# Editing a nanobody against a 2Fe-2S ferredoxin

The target is a 2Fe-2S ferredoxin from Cytophagales, possibly one domain of the full protein, and the binder is a 117-residue nanobody.

Target sequence: MPTVVIANLQSKSIHCEDKRESLLDILLSATDWMHACGAKGRCTTCKAKILSGMENLTPRTRPEEQYAKLNKLREDERLTCQTIPIGDVTIEVPKETQLPHLTYSK

Starting nanobody: EVQLVESGGGLVQPGGSLTLSCAASGFISDINVVAWYRQAPGKKRELVAYIFRSGAIGYMKSVKGRFTISRDNAKNSVYLQMNSLRAEDTAVYYCAAKYEDENSGYWGQGTLVTVSS

Folding the sequences together gives this model.
């Protein structure tokens, strides 16, 4: 069962029982996460920086590759609505999508 | 430090409309995100809508299609247009803002919206 750790939310740890959930759905079960396009892969607001465990995420999708070509998705970033964790992953909330009601950590 | 002042709250009948305003003491163009929250009595505060400096906008499901958030940099203000108001929209509405390089946000004092016949 994958564990998702959000390093800059005080290392919040989320234990997943269902290996087929998107990373975004897992995050939304335990915290708020930005997803302006409604998880359609038509924006980058749901992106996360992957600190470790990139090999434990399903491969990049066509929307992710398109944003990478536009320099809107860095090589260490994934769209959380476009990937499914199949093992442990540690991520960060990018500064540009942080929300006012959450308190982030370094 | 930014100060946020909400205005535009009041009493309105179901099906009515209100426009809330959030005026900032600093340049709103320097703020990474401005968001509206609401808190009904005995309920947890909930995110209603947000607008990022990038132009990204989002809404909670129950208000999508009825509420519109907008920003006017020249007036240094963010607005929440609320249409088709329902009794369950009754709450104190808060404006909050966050700078990219700060760990937490700034909050206004709130403005009361009451939807009642």
């Amino acid at each position: 069962m994958p564990t998702v750790v959000i390093a800059n939310l005080q290392s919040k740890s989320i234990h997943c029982e269902d290996k087929r959930e998107s990373l975004l759905d897992i995050l939304l079960s335990a915290t708020d996460w930005m997803h302006a396009c409604g998880a359609k892969g038509r924006c980058t607001t749901c992106k996360a920086k992957i600190l470790s465990g990139m090999e434990n995420l399903t491969p990049r999708t066509r929307p992710e590759e398109q944003y990478a070509k536009l320099n809107k998705l860095r090589e260490d970033e994934r769209l959380t609505c476009q990937t499914i964790p199949i093992g442990d992953v540690t991520i960060e909330v990018p500064k540009e999508t942080q929300l006012p009601h959450l308190t982030y950590s370094k | 430090e930014v100060q946020l002042v909400e205005s535009g709250g009041g009493l309105v009948q179901p099906g009515g409309s209100l426009t809330l305003s959030c005026a900032a003491s600093g340049f709103i163009s320097d703020i990474n995100v401005v968001a509206w929250y609401r808190q009904a009595p005995g309920k947890k505060r909930e995110l209603v809508a947000y607008i990022f400096r990038s132009g990204a906008i989002g809404y909670m499901k129950s208000v999508k299609g009825r509420f519109t958030i907008s920003r006017d940099n020249a007036k240094n203000s963010v607005y929440l247009q609320m249409n088709s108001l329902r009794a369950e929209d009754t709450a104190v509405y808060y404006c909050a803002a966050k700078y990219e390089d700060e760990n937490s946000g700034y909050w206004g004092q709130g403005t009361l919206v009451t939807v009642s016949s």

Numbering runs sequentially along each chain, with no antibody scheme applied. Every structure and binding outcome here is predicted, not measured.

The site is made of target loops, chiefly the stretch from Lys95 to Ser105, along with Met34, Ala36 and Thr45. At the start, the binder's Val33, Ala35, Tyr37, Ala96 and Lys98 gather around target Pro100, while framework residues Tyr37 and Trp107 meet target His101. The binder's CDR2 loop covers target Met34, and its CDR3 loop spans target Lys95 to Tyr104. This design is the first baseline, and any variant that beats the baseline replaces it.

## Trial 1: G105Y

With G105Y, predicted binding gets far worse. The binder's Gly105, in CDR3, only grazes target Pro100, and the tyrosine variant cannot be placed reliably on the target. A large ring may not fit where glycine sits.

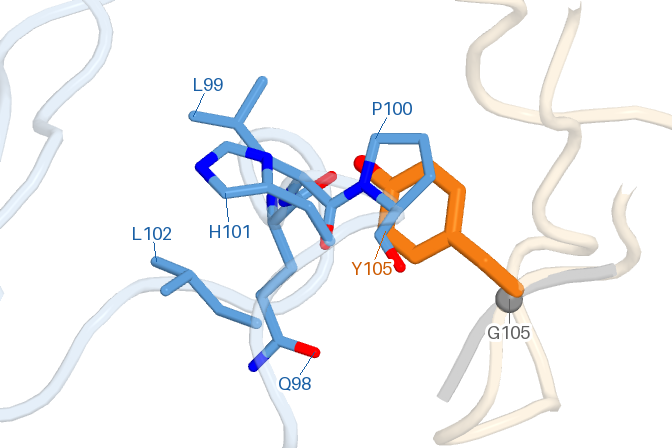
G105Y, laid onto the earlier pose near target Pro100 and His101, with the old residue gray, the new one orange and target residues blue. The close-ups each come from a single predicted structure, whose polar contacts are dashed; a bond that most other predictions lack is treated as absent in the text.

## Trial 2: N32H

With N32H installed, the nanobody is predicted to be a poorer binder. Its Asn32, in CDR1, rests against target Glu96 and hydrogen-bonds to that residue's backbone. The variant yields no trustworthy pose, so what histidine does there is unclear.

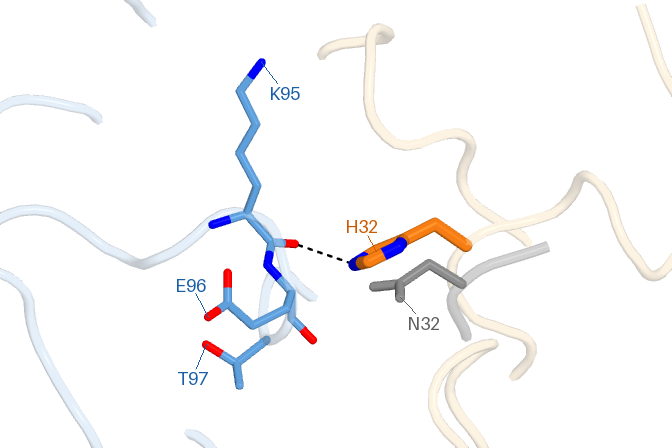
N32H beside target Lys95, Glu96 and Thr97.

## Trial 3: N103R/G105M

Should the binder carry N103R/G105M, its predicted affinity falls sharply. Asn103 in CDR3 lies against target Tyr104, their backbones joined by a hydrogen bond, and binder Gly105 sits by target Pro100. Both edits add bulk, but the variant's placement is uncertain and either could be responsible.

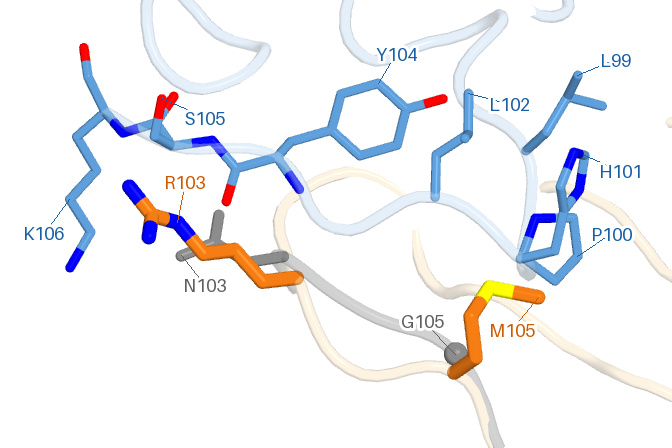
N103R/G105M, laid onto the earlier pose near target Pro100 and Tyr104.

## Trial 4: E100L

E100L is predicted to stabilize the complex. The binder's Glu100, in CDR3, touches target Lys95 but also puts its negative charge close to that of target Glu96. Leucine packs against both residues. The gain plausibly comes from removing the repulsion while giving the carbon portions of those side chains a nonpolar neighbor. E100L joins the baseline.

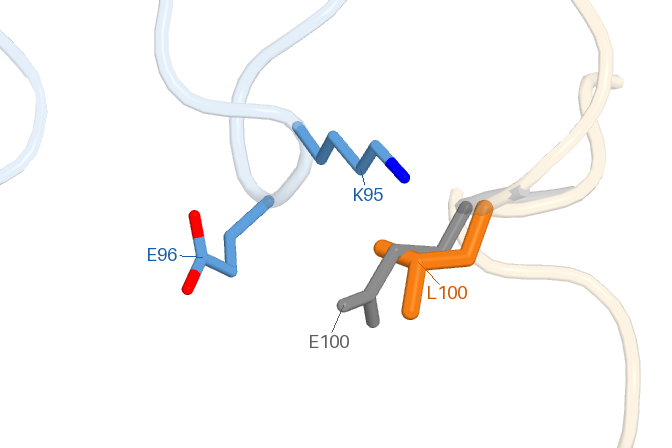
E100L beside target Lys95 and Glu96.

## Trial 5: N32S

Relative to the new baseline, modelled binding deteriorates with N32S. The binder's Asn32 hydrogen-bonds to the backbone of target Glu96, whereas serine only brushes target Lys95, Glu96 and Gln98. Serine is also polar, but may be too short to fill the same role.

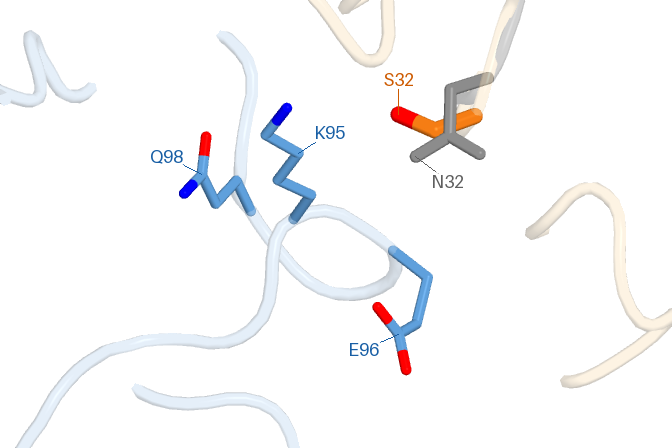
N32S near target Lys95, Glu96 and Gln98.

## Trial 6: K98A/L100D

The computed verdict on K98A/L100D is greatly reduced binding. Lys98 in CDR3 hydrogen-bonds to target Gln98 and lies against it, as well as target Pro100 and Tyr104. Alanine lacks that reach, and aspartate returns a negative charge to binder position 100, near target Glu96. Either could hurt, and there is no dependable pose to inspect.

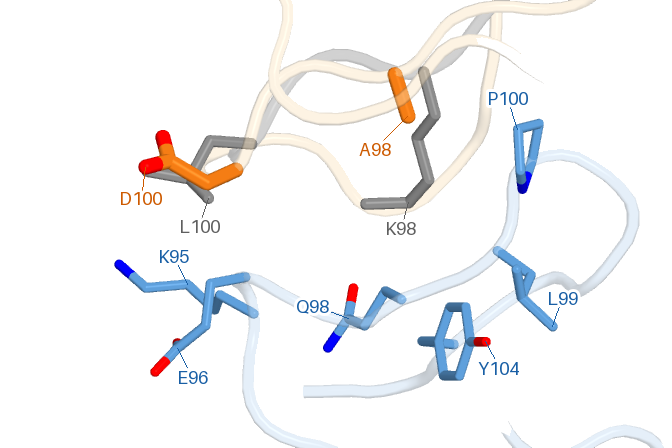
K98A/L100D with target Glu96, Gln98, Pro100 and Tyr104.

## Trial 7: K98Q/N103Y

When it comes to K98Q/N103Y, predicted binding gets much worse. The binder's Lys98 and Asn103 both touch target Tyr104, so this pair alters two of its neighbors at once. No convincing complex emerges, and the effects cannot be separated.

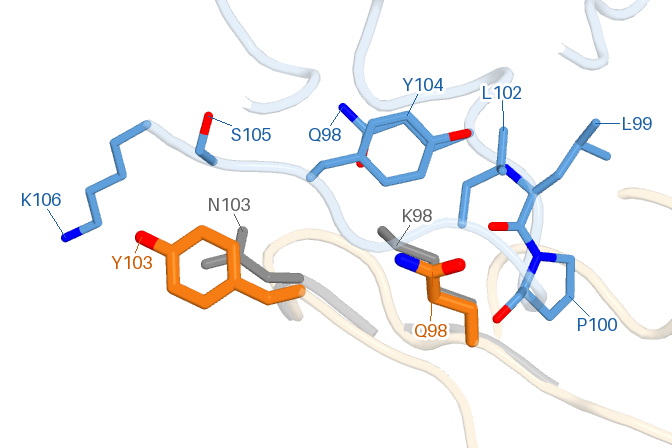
K98Q/N103Y around target Gln98, Pro100 and Tyr104.

## Trial 8: N32E

N32E is expected to make a far inferior binder. Glutamate only skims target Lys95 and Glu96, without asparagine's hydrogen bond, and binder Leu100 also loses its contact with target Glu96. A charged glutamate cannot donate a hydrogen bond as asparagine can, and the neighboring acid probably repels it.

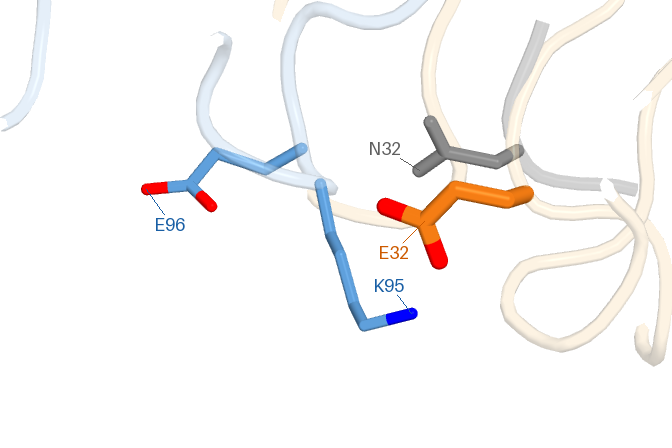
N32E beside target Lys95 and Glu96.

## Trial 9: L100W/D101I

If the binder carries L100W/D101I, its computed affinity drops steeply. In the baseline, binder Leu100 covers target Lys95 and Glu96, and binder Asp101 forms a salt bridge with that lysine. Isoleucine cannot pair with a charge, and tryptophan may be too bulky, though without a reliable pose neither is established as the cause.

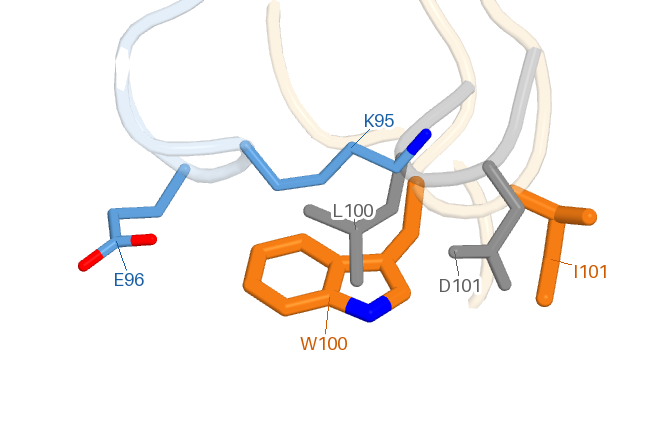
L100W/D101I next to target Lys95 and Glu96.

## Trial 10: I31F/F52Y

I31F/F52Y stabilizes the modelled complex. Phe52 in CDR2 contacts target Met34 and the run from Glu96 to Leu99. Tyrosine keeps the packing on target Met34, Glu96 and Thr97 and adds hydrogen bonds to the target backbone at Thr97 and Gln98. Elsewhere, target Pro100 loses its contact with binder Ala35 and a backbone hydrogen bond with binder Gly105.

Position 31 in CDR1 has no consistent target contact before or after. The new hydroxyl is therefore an attractive explanation, but neither edit is tested alone. Both are carried forward.

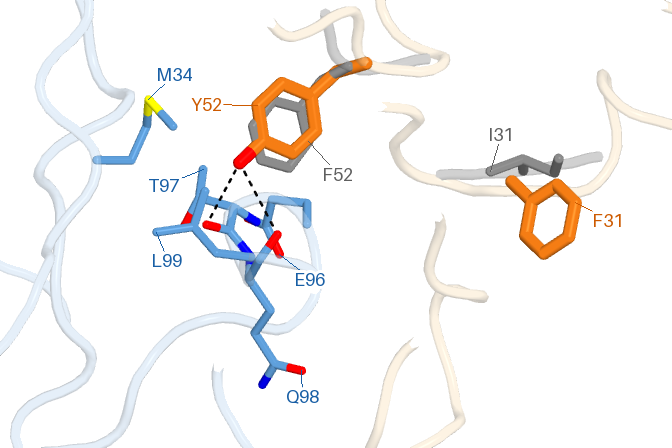
I31F/F52Y with target Met34, Glu96, Thr97 and Gln98.

## Trial 11: N103W

Against the updated baseline, predicted binding deteriorates badly with N103W. Tryptophan keeps the backbone hydrogen bond and packing with target Tyr104, and reaches target Ser105 and Lys106 too. These contacts do not explain the loss: touching more of the target need not help.

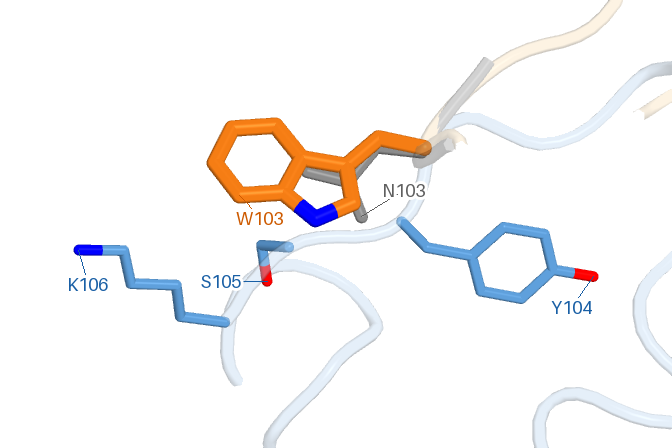
N103W alongside target Tyr104, Ser105 and Lys106.

## Trial 12: N103D/S104V

The verdict on N103D/S104V is reduced predicted binding. Aspartate preserves asparagine's contacts with target Tyr104. Ser104 in CDR3 lightly touches target Leu102 and Thr103, and valine grazes only the latter. So little changes that the contacts offer no clear cause.

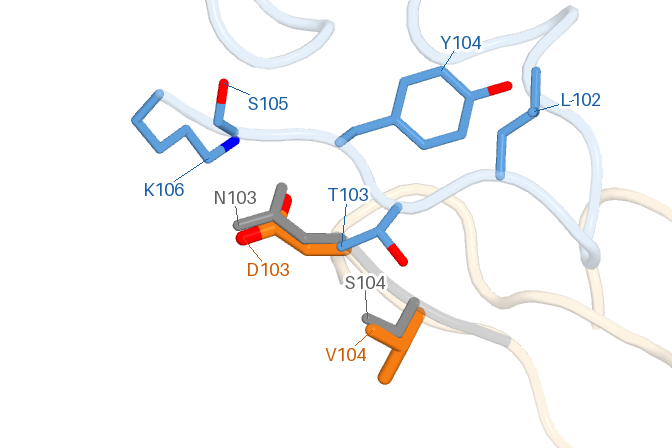
N103D/S104V near target Leu102, Thr103 and Tyr104.

## Trial 13: S104L

With S104L, modelled binding gets far worse. Leucine packs against target Thr103, which serine hardly reaches, but the backbone hydrogen bond between binder Asn103 and target Tyr104 disappears. The larger side chain may nudge the two backbones out of alignment.

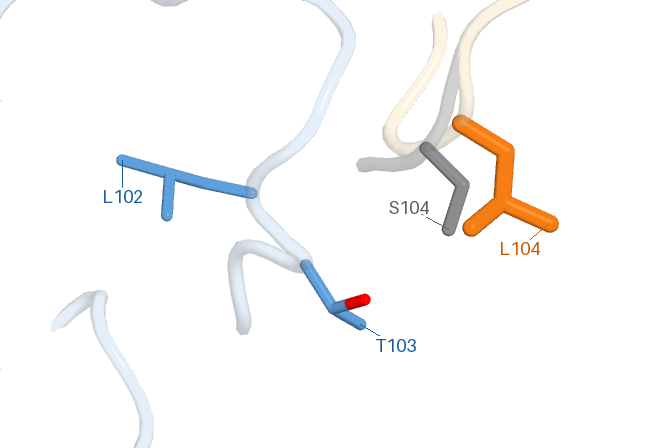
S104L beside target Leu102 and Thr103.

## Trial 14: N32H

Installed on the current baseline, N32H gives a much weaker predicted binder. This time there is a pose to read: histidine keeps the hydrogen bond to the backbone of target Glu96 and packs against that residue, while binder Ala35 regains target Pro100. Nothing here explains the drop, which suggests that the hydrogen bond alone is not enough at this position.

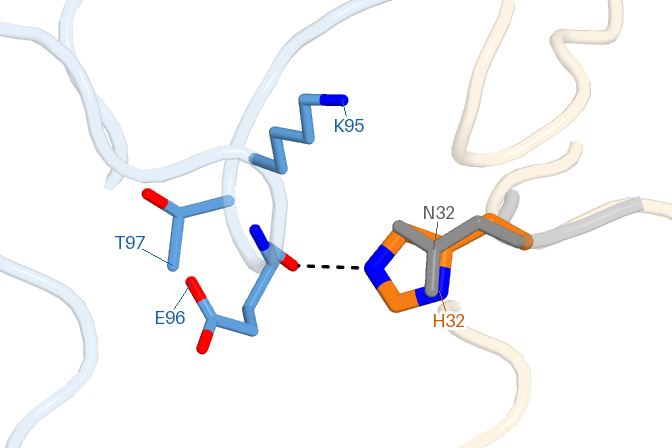
N32H with target Lys95, Glu96 and Thr97.

## Trial 15: Y99R

Should the binder carry Y99R, its predicted affinity holds roughly steady. Neither tyrosine nor arginine at this CDR3 position makes lasting contact with the target, which probably explains the tolerance. The baseline keeps Tyr99.

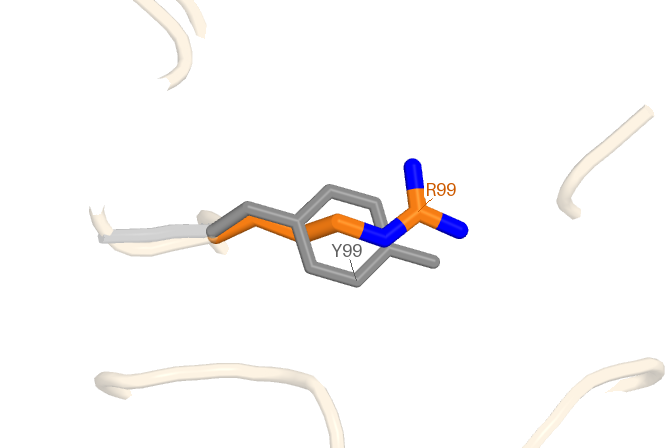
Y99R, with no target residue close enough to be drawn.

## Trial 16: Y50L

Y50L is computed to stabilize the complex. Tyrosine and leucine at this CDR2 position both rest on target Met34, and with leucine, binder Asn32 also packs against target Glu96. A smaller aliphatic side chain may suit the nonpolar methionine and let nearby loops settle closer. Y50L enters the baseline.

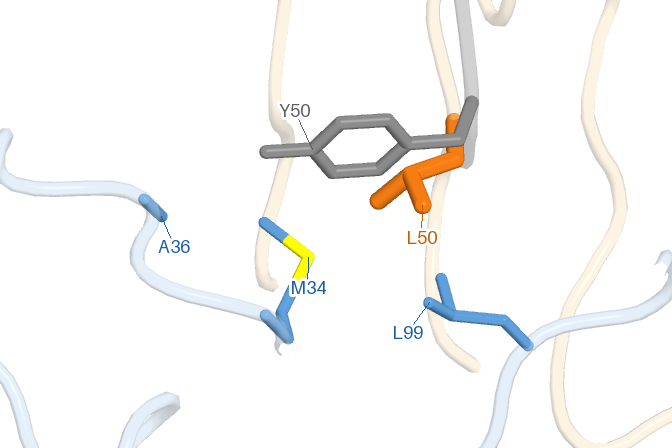
Y50L near target Met34, Ala36 and Leu99.

## Trial 17: Y52S

Compared with that baseline, predicted binding deteriorates severely with Y52S. Serine has no stable target contact, giving up both the ring's packing and the hydrogen bonds to target Thr97 and Gln98. Target Pro100 gains a backbone hydrogen bond with binder Gly105 but loses contact with binder Tyr37. A hydroxyl seems of little use here without a ring to carry it to the target.

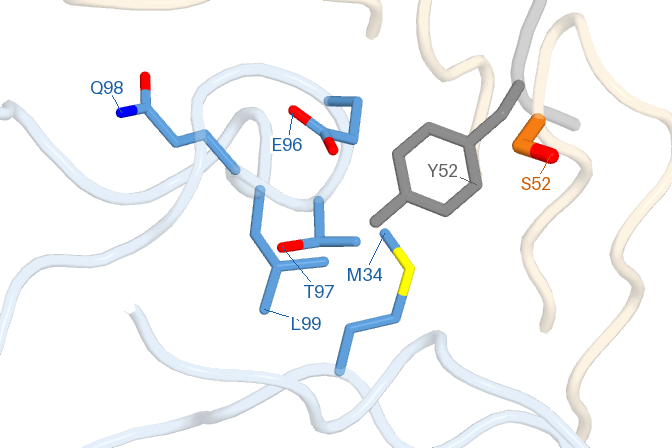
Y52S with target Met34, Glu96, Thr97 and Gln98.

## Trial 18: Y52R/S104M

The computed verdict on Y52R/S104M is much weaker binding. Arginine touches target Met34 and Thr45 and hydrogen-bonds to the target backbone at Glu96 instead of Thr97 and Gln98. Methionine packs against target Thr103, which serine only grazes, and binder Tyr37 loses its bond to the backbone of target His101. The altered hydrogen bonding may be the cost, but neither edit can be singled out.

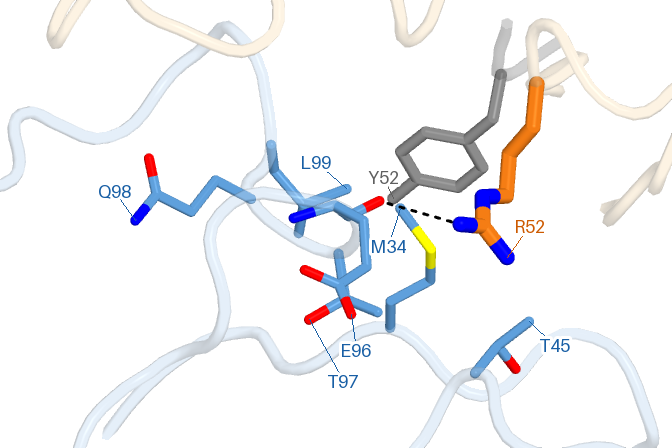
Y52R among target Met34, Thr45, Glu96, Thr97 and Gln98.

## The final design

The best design comes from trial 16 and carries I31F/Y50L/F52Y/E100L. It is predicted to bind far better than the starting nanobody, and its interface is modelled with confidence.

Final sequence: EVQLVESGGGLVQPGGSLTLSCAASGFISDFNVVAWYRQAPGKKRELVALIYRSGAIGYMKSVKGRFTISRDNAKNSVYLQMNSLRAEDTAVYYCAAKYLDENSGYWGQGTLVTVSS

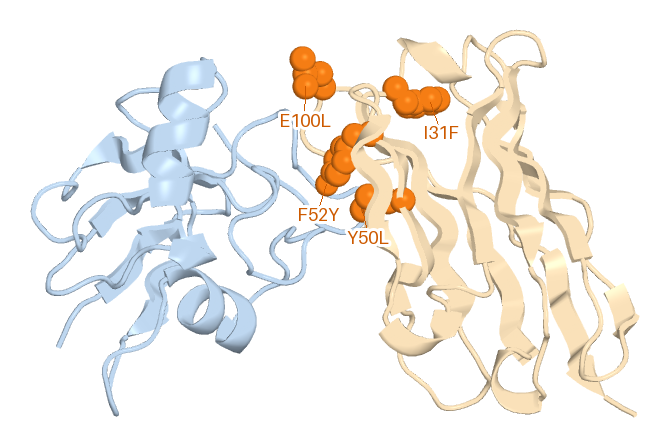
The whole final complex, with the target pale blue, the binder pale orange and side chains that differ from the start as orange spheres.

## What this target wants from a binder

The predictions favor a binder that follows the target loop from Lys95 to Tyr104, engaging its backbone as well as its side chains. At the center, binder Val33, Tyr37, Ala96 and Lys98 surround target Pro100, and binder Tyr37 and Trp107 hold target His101. Of these, only Lys98 is edited, always alongside another change, so the case for them rests mainly on their contacts.

In CDR2, the predictions favor leucine over tyrosine at position 50, against target Met34. At binder position 52 they favor tyrosine, introduced together with Phe31, which offers both a ring for packing and a hydroxyl for the target backbone. Around target Lys95 and Glu96, the preferred binder residues are a nonpolar Leu100, an acidic Asp101 paired with the lysine, and a neutral amide, Asn32, which outperforms serine, histidine and glutamate.

The predictions argue against acids at binder positions 32 and 100, close to target Glu96, and against losing the ring at binder position 52. They also favor keeping the binder's Asn103, Ser104 and Gly105 compact where the two backbones meet. Every variant that adds bulk there is predicted to bind worse, even when it touches more of the target.